Nanobody variants against a Paenibacillus S24 family peptidase

The target was an S24 family peptidase from an unclassified Paenibacillus, possibly a single domain of it.

Target sequence: MPCNSPFLKILYQIISSWRRNMGKFSYRATDNSMSGDRIYIGDVLIIEETQSYLPNEICAIANQSDISMLEFRRVEETETGHRLKASNIEIKEEIREHVIIVGRVVMAYRTP

Starting nanobody, numbered sequentially along the chain: EVQLVESGGGLVQAGGSLRLSCVASGIDIEGRPVAWYRQPPGNERDWVATIMGRKPYVADSVKGRFTVSRDNAKNTLYLQMNSLEPEDTATYYCWDNFFQIWGQGTLVTVSS

Backbone model:
């Protein structure tokens, strides 16, 4: 088994002690889709389980082929569906008719 | 040391059932995504089921047949597999998002 970072173990203990049973979960980011918000692969996000969001909030969106690999986008409702905006310049804005919102990002912890 | 250990695999007849367990040590599995993946012989690893914060999700290919659950007191993730088919033959792995670690796997073989 690979060794785990001591920083991650400390962060895990802090998050576990504060957020347990409060309708939130932690998620370690697997892509750089929100790098314009300084969220990068390996960062720890705190996600509130909710379908309620504002256009300026970062939503966690289910990827139907692998739910464990959440997408992160700002979401605006449109006449034809939902406008999904990443803050990473390399990821184009898209319109998607149906979106499954898992939650919204309420905090992020940068990891070295 | 953080570890995930799967068990419960074996040989089962088509139409049968098996319950897989993934026991975690060094971490609590509550409050973060934990998942089951499977790797059929000679194929890539496919997502099977995830418990996000509190909400379970399963892949379409196993919907209605597989159920994922978690027992926080035993620090164990379960996969209940019913109505097994030969196509379910695979090594089943447990995965943790936070530490991004895999278990060693447990082999499930479904015979006709």
């Amino acid at each position: 088994m690979p060794c785990n970072s001591p920083f991650l173990k400390i962060l895990y203990q802090i998050i576990s002690s504060w957020r347990r049973n409060m309708g939130k979960f932690s998620y370690r980011a697997t892509d750089n889709s929100m790098s314009g918000d300084r969220i990068y692969i390996g960062d720890v996000l705190i996600i509130e389980e909710t379908q309620s969001y504002l256009p300026n909030e970062i939503c966690a969106i289910a990827n139907q082929s692998d739910i464990s690999m959440l997408e992160f986008r700002r979401v605006e409702e449109t006449e034809t569906g939902h406008r999904l905006k990443a803050s990473n310049i390399e990821i184009k804005e898209e319109i998607r008719e149906h979106v499954i919102i898992v939650g919204r990002v309420v905090m992020a912890y940068r990891t070295p | 040391e953080v570890q995930l250990v799967e068990s419960g695999g074996g040989l089962v007849q088509a139409g049968g059932s098996l319950r897989l367990s993934c026991v975690a040590s060094g971490i609590d599995i509550e409050g973060r995504p934990v998942a089951w993946y499977r790797q059929p012989p000679g194929n890539e690893r496919d997502w099977v089921a995830t418990i996000m914060g509190r909400k379970p999700y399963v892949a379409d290919s196993v919907k209605g047949r597989f159920t994922v659950s978690r027992d926080n007191a035993k620090n164990t993730l379960y996969l209940q597999m019913n109505s097994l088919e030969p196509e379910d033959t695979a090594t089943y792995y447990c995965w943790d998002n936070f530490f991004q670690i895999w278990g060693q796997g447990t082999l499930v073989t479904v015979s006709s």

All structures and binding changes here were predicted by computation, and none was measured.

The first variant was Y57T/N97T/F98Q. The nanobody's Tyr57, in CDR2, had rested on the target's Ile67. In CDR3, Asn97 had lain against the target's Tyr27 and Arg28, Phe98 against Leu8, Tyr12, Ser26 and Val44, and both had hydrogen-bonded to Arg28. Predicted affinity fell far below that of the starting design, which was kept. No reliable binding mode emerged. Losing two aromatic rings may have stripped away too much nonpolar surface, but no single substitution could be blamed.

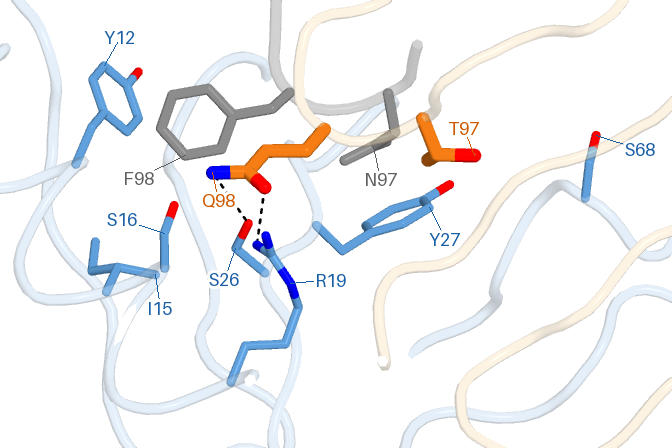
F98Q and N97T near the target's Tyr12, Ser26 and Tyr27, with old side chains in gray, new ones in orange and target residues in blue. Throughout, dashed lines are the polar contacts of just the one model drawn; the text counts only contacts that most of the models share.

D28E lengthened a CDR1 aspartate that had formed a salt bridge with the target's Arg20 and a backbone hydrogen bond to Tyr12. The variant scored level with the starting design and was set aside. Glu28 kept the hydrogen bond and paired with the target's Arg19 instead, apparently an even trade.

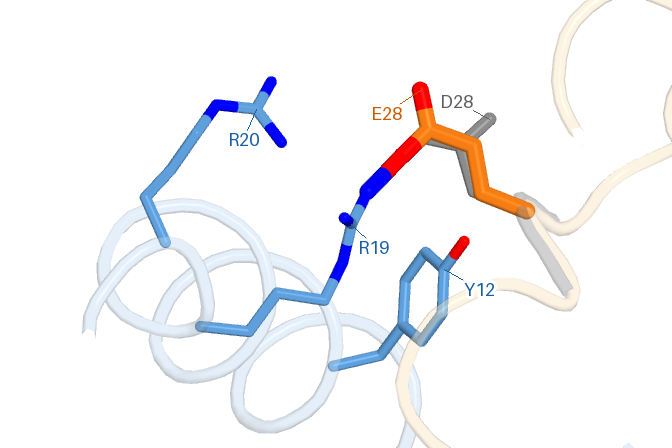
D28E with the target's Tyr12, Arg19 and Arg20.

Q100D changed a CDR3 glutamine that only grazed the target's Arg28, Ala29 and Thr30. Predicted binding hardly moved, and the substitution was not kept. Asp100 found no lasting partner despite the nearby arginine, and a few new contacts elsewhere brought no evident benefit.

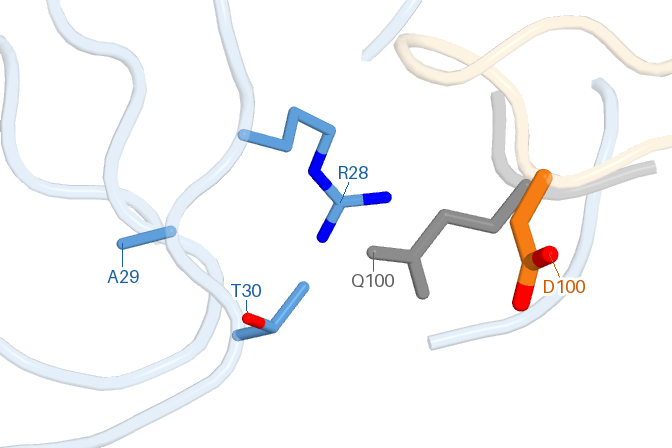
Q100D near the target's Arg28, Ala29 and Thr30.

In CDR2, G53D added a side chain where glycine had brushed the target's Phe25 and Glu49. This was expected neither to help nor to hurt, so the starting design stood. Asp53 leaned on Phe25 but brought its negative charge close to Glu49, and the two effects may have cancelled.

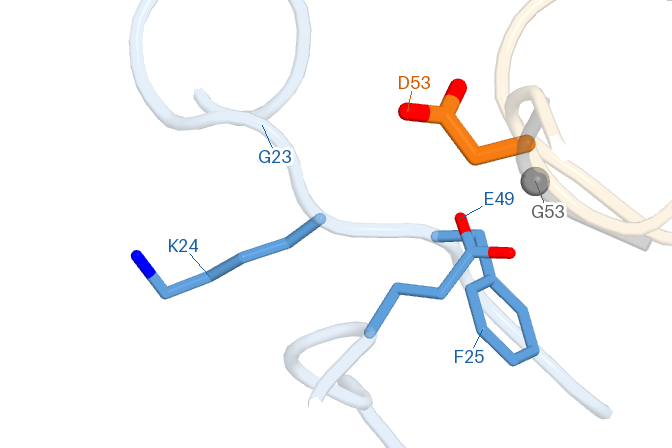
G53D beside the target's Phe25 and Glu49.

D28F/G31D/F99M combined changes in CDR1 and CDR3. The nanobody's Asp28 had bonded to the target's Tyr12 and Arg20, Gly31 had paired backbone to backbone with Ser26, and Phe99 had covered Leu8, Lys9 and Tyr12. The variant scored about the same as the start and was dropped. Phe28 now lay on the target's Tyr12, Asp31 kept the backbone pairing and reached Arg19, and Met99 moved to Cys3. Contacts with this end of the target seemed fairly interchangeable.

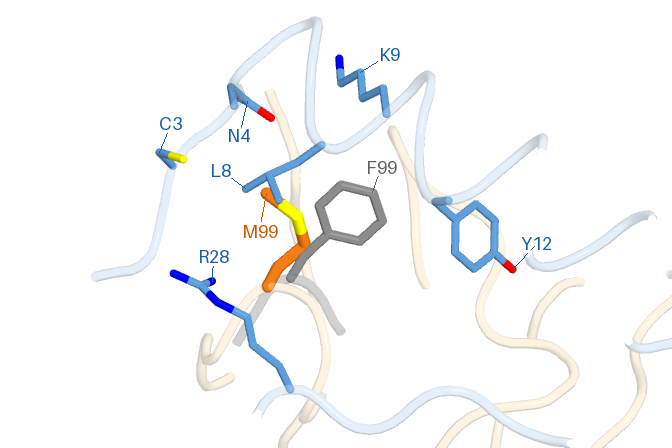
F99M with the target's Cys3, Leu8, Lys9 and Tyr12.

P33L replaced a CDR1 proline that sat on the target's Phe25 and Tyr27. The variant was predicted to bind more tightly and became the best design so far. Leu33 touched the target's Tyr27, Ser68 and Leu70, bridging a strand and a neighboring loop, a gap that the longer nonpolar side chain probably filled better than proline. The nanobody also gained backbone hydrogen bonds to the target's Ser26 and Glu49, while its Ile27 and Asp28 let go of the target's Tyr12.

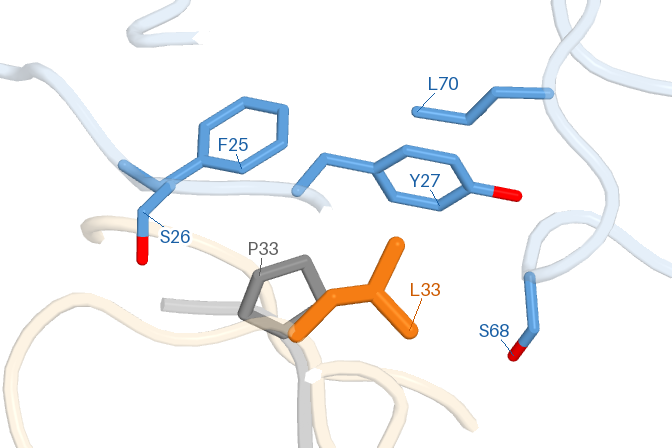
P33L among the target's Phe25, Tyr27, Ser68 and Leu70.

On that new background, K55T altered a CDR2 lysine whose backbone hydrogen-bonded to the target's Glu49. Predicted affinity was essentially unchanged, and lysine stayed. Thr55 preserved the backbone bond and added one from its hydroxyl, which may have been worth little in competition with water.

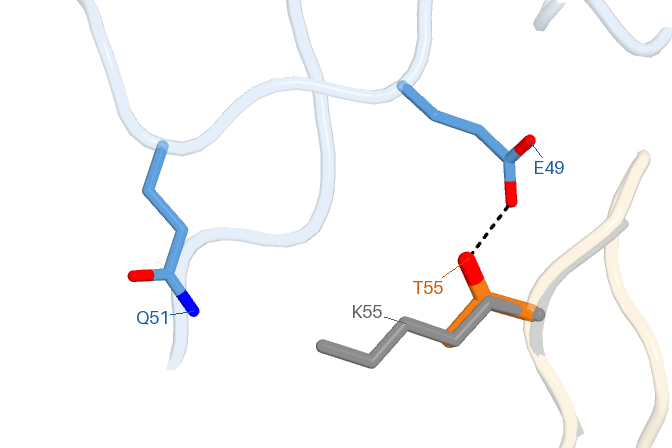
K55T near the target's Glu49 and Gln51.

M52E put a carboxylate in place of the CDR2 methionine nestled among the target's Phe25, Ile67 and Val102. It was predicted to impair binding severely and was discarded. The complex could no longer be modelled with confidence. Most likely the glutamate had to shed water to enter a hydrophobic patch with nothing to balance its charge.

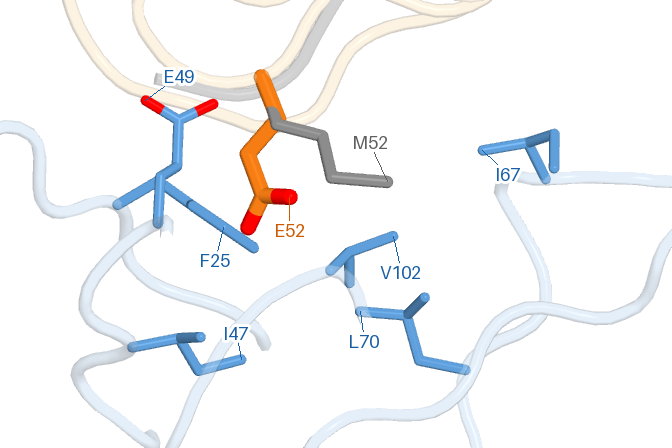
M52E laid onto the earlier design's pose, with the target's Phe25, Ile67, Leu70 and Val102.

Next came L33Y/Y57N/N97D. The nanobody's Leu33 had contacted the target's Tyr27, Ser68 and Leu70, and Tyr57 had covered Ile67 and Val102. Asn97 had rested on the target's Tyr27 while bonding to the Arg28 backbone. The variant scored far below the best design so far and went no further. With no dependable structure the cause was uncertain, though crowding at 33, loss of the ring at 57 and a new charge at 97 were all plausible.

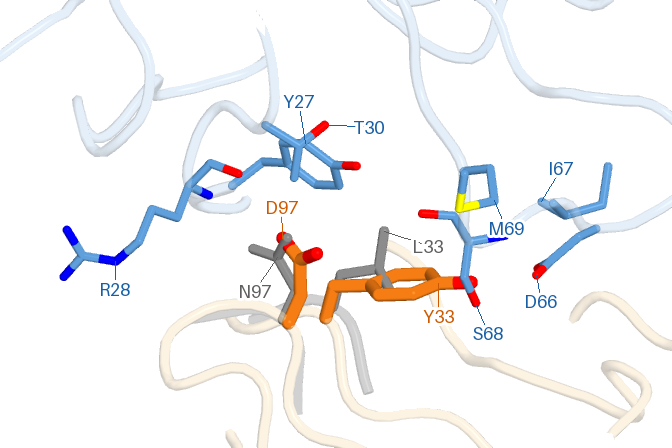
L33Y and N97D laid onto the earlier design's pose, near the target's Tyr27, Arg28 and Ser68.

Q100L returned to the CDR3 glutamine, which now just skimmed the target's Thr30. The variant was predicted to bind more weakly, so glutamine remained. Leu100 made no persistent contact with the target, but neither had the harmless aspartate, and the contacts did not explain the loss.

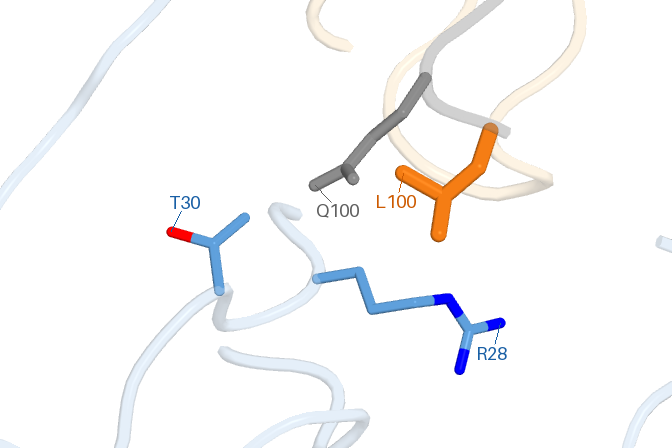
Q100L near the target's Arg28 and Thr30.

R54S shortened a CDR2 arginine that, in the best design so far, held the target's Glu49 through a backbone hydrogen bond. Predicted affinity held steady, and the change was not adopted. Ser54 kept that bond and added a side-chain bond to the same glutamate, suggesting that the positive charge was dispensable.

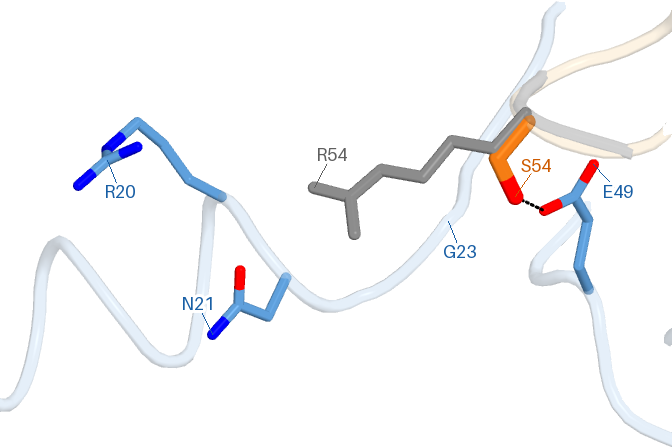
R54S with the target's Gly23 and Glu49.

R32L/M52Q/F98P involved all three CDRs. The nanobody's Arg32 had lightly touched the target's Ser26, Met52 had sat on Phe25, Ile67 and Val102, and Phe98 had lain on Arg28 and Val44 with a backbone bond to Arg28. The combination was expected to hurt binding and was not carried forward. Leu32 and Pro98 both reached the target's Ile15, but Gln52 lost Ile67, Pro98 lost Val44, and backbone bonds from the nanobody to Ser26 and Glu49 were lost. A polar amide in the hydrophobic patch may have contributed, although it was not tested alone.

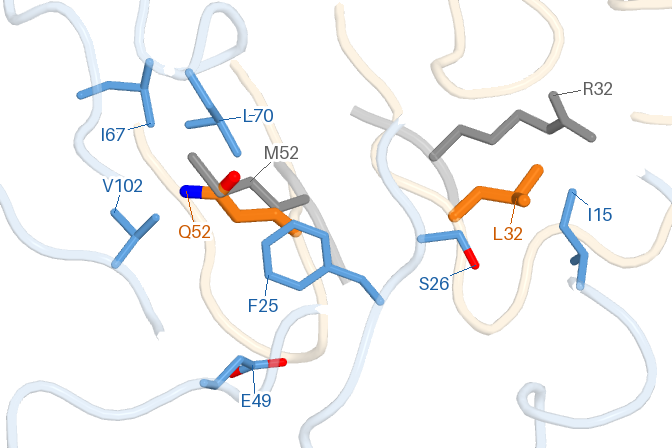
M52Q and R32L with the target's Ile15, Phe25, Ile67 and Val102.

N97Q added a methylene to the CDR3 asparagine that touched the target's Tyr27 and hydrogen-bonded to the Arg28 backbone. Predicted affinity rose, and this variant, carrying P33L as well, became the best design so far. Gln97 kept both interactions and also packed against Arg28, while the nanobody's Leu33 picked up the target's Phe25. The extra length probably let the amide make its bond while lying more snugly along the strand.

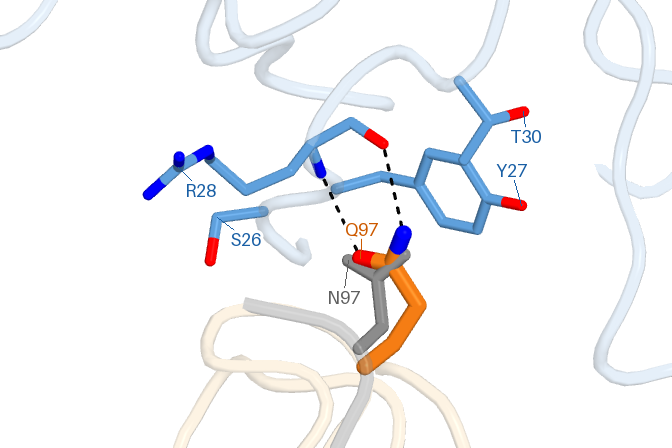
N97Q against the target's Ser26, Tyr27, Arg28 and Thr30.

R32N/K55S/F98L followed. The nanobody's Arg32 had been in glancing contact with the target's Phe25 and Ser26, Lys55 had its backbone bond to Glu49, and Phe98 rested on Arg28 and Val44. The variant scored above the best design so far and took its place. Asn32 stayed marginal, Ser55 added a side-chain bond to the target's Glu49, and Leu98 fitted against Ser26, Arg28 and Val44 with a backbone bond to Arg28. A few contacts elsewhere slipped away. Leucine may have let CDR3 sit closer to the strand, but the gain could be assigned only to the three substitutions together.

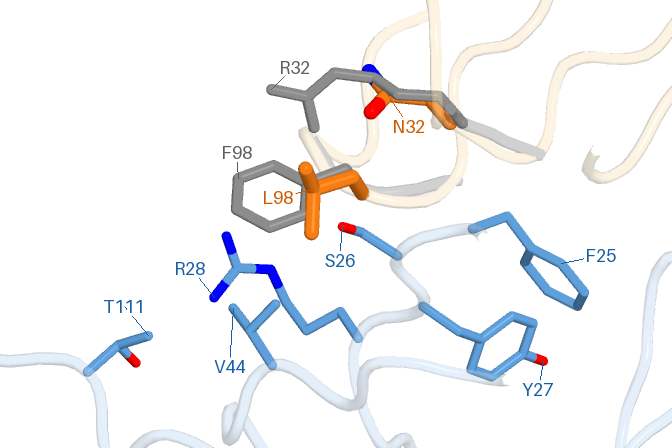
F98L and R32N with the target's Phe25, Ser26, Arg28 and Val44.

G31Y/L33R/Q100R introduced larger side chains. The nanobody's Gly31 had paired with the backbone of the target's Ser26, Leu33 had lain on Phe25, Tyr27 and Ser68, and Gln100 had just reached Arg28. This variant was predicted to bind much more weakly and was rejected. Tyr31 retained the backbone pairing, and Arg33 kept leucine's neighbors and bonded to the backbone of the target's Ser68, but the nanobody's Thr50 lost its own bond to that serine. Arg100 came up against the target's Arg28. That repulsion and a charge between aromatic rings at 33 were both possible culprits.

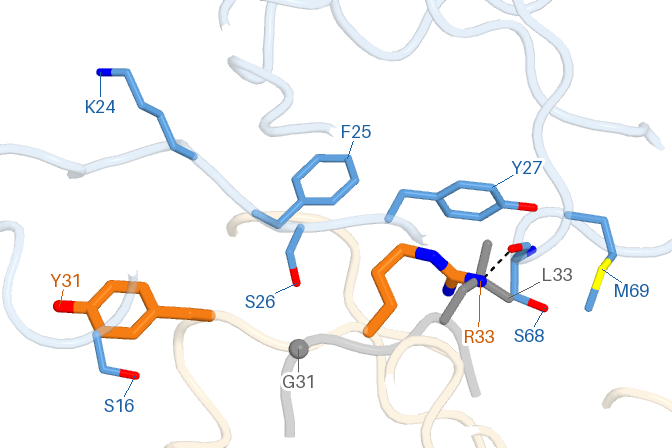
L33R and G31Y near the target's Phe25, Ser26, Tyr27 and Ser68.

S55V removed the CDR2 hydroxyl that, along with the backbone, bonded to the target's Glu49. Predicted binding was about equal, and serine was retained. Val55 kept the backbone bond and simply rested against the glutamate. As with threonine earlier, the main chain seemed to matter more than the side chain.

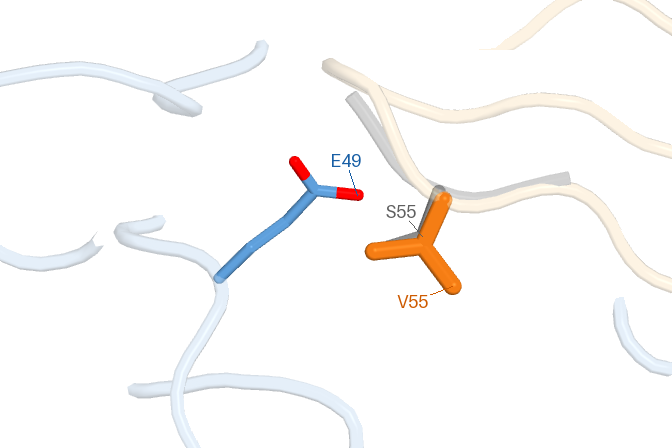
S55V beside the target's Glu49.

E30A trimmed a CDR1 glutamate that had originally paired with the target's Arg20 but by now had no stable partner. The variant scored on a par with the best design so far and was not taken up. Ala30 touched Arg20 and the nanobody's Asp28 regained its salt bridge to it, again suggesting that pairing with this arginine was worth little.

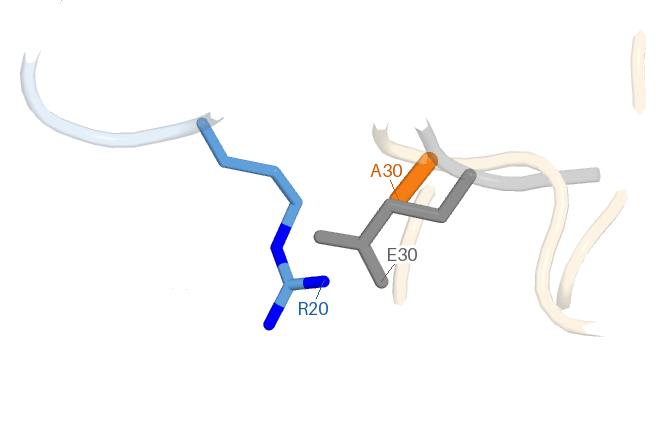
E30A beside the target's Arg20.

The best design overall carried R32N/P33L/K55S/N97Q/F98L. It was predicted to bind far more tightly than the starting nanobody, with a confidently modelled interface.

Final sequence: EVQLVESGGGLVQAGGSLRLSCVASGIDIEGNLVAWYRQPPGNERDWVATIMGRSPYVADSVKGRFTVSRDNAKNTLYLQMNSLEPEDTATYYCWDQLFQIWGQGTLVTVSS

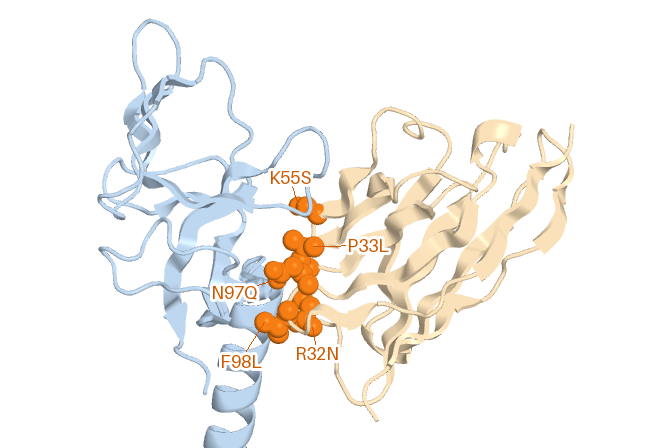
The whole final complex, with the target in pale blue, the nanobody in pale orange and side chains that differ from the start as orange spheres.

For this target, the predictions favored a binder that followed the strand from Phe25 to Arg28 and covered the adjacent loop from Asp66 to Met69. Along the strand, that meant a backbone pairing from nanobody position 31 to the target's Ser26, a medium-sized nonpolar residue such as leucine at 33, and a long neutral amide at 97 to reach the Arg28 backbone. Position 98 suited a hydrophobic side chain over the target's Val44, with leucine in the best combination. Methionine at 52 suited the patch of Phe25, Ile67 and Val102. The target's loop was held by the nanobody's Tyr37, Trp47, Thr50, Tyr57 and Trp95, although none of these was varied alone. Positions 54 and 55 accepted varied side chains while their backbone bonds to the target's Glu49 persisted, and salt bridges to Arg19 or Arg20 appeared optional.

The predictions argued most clearly against a negative charge at nanobody position 52, and also against leucine at 100. Less certainly, since these came only in combinations, they disfavored tyrosine or arginine at 33, small polar residues at 57, glutamine at 52 or 98, and a positive charge facing the target's Arg28.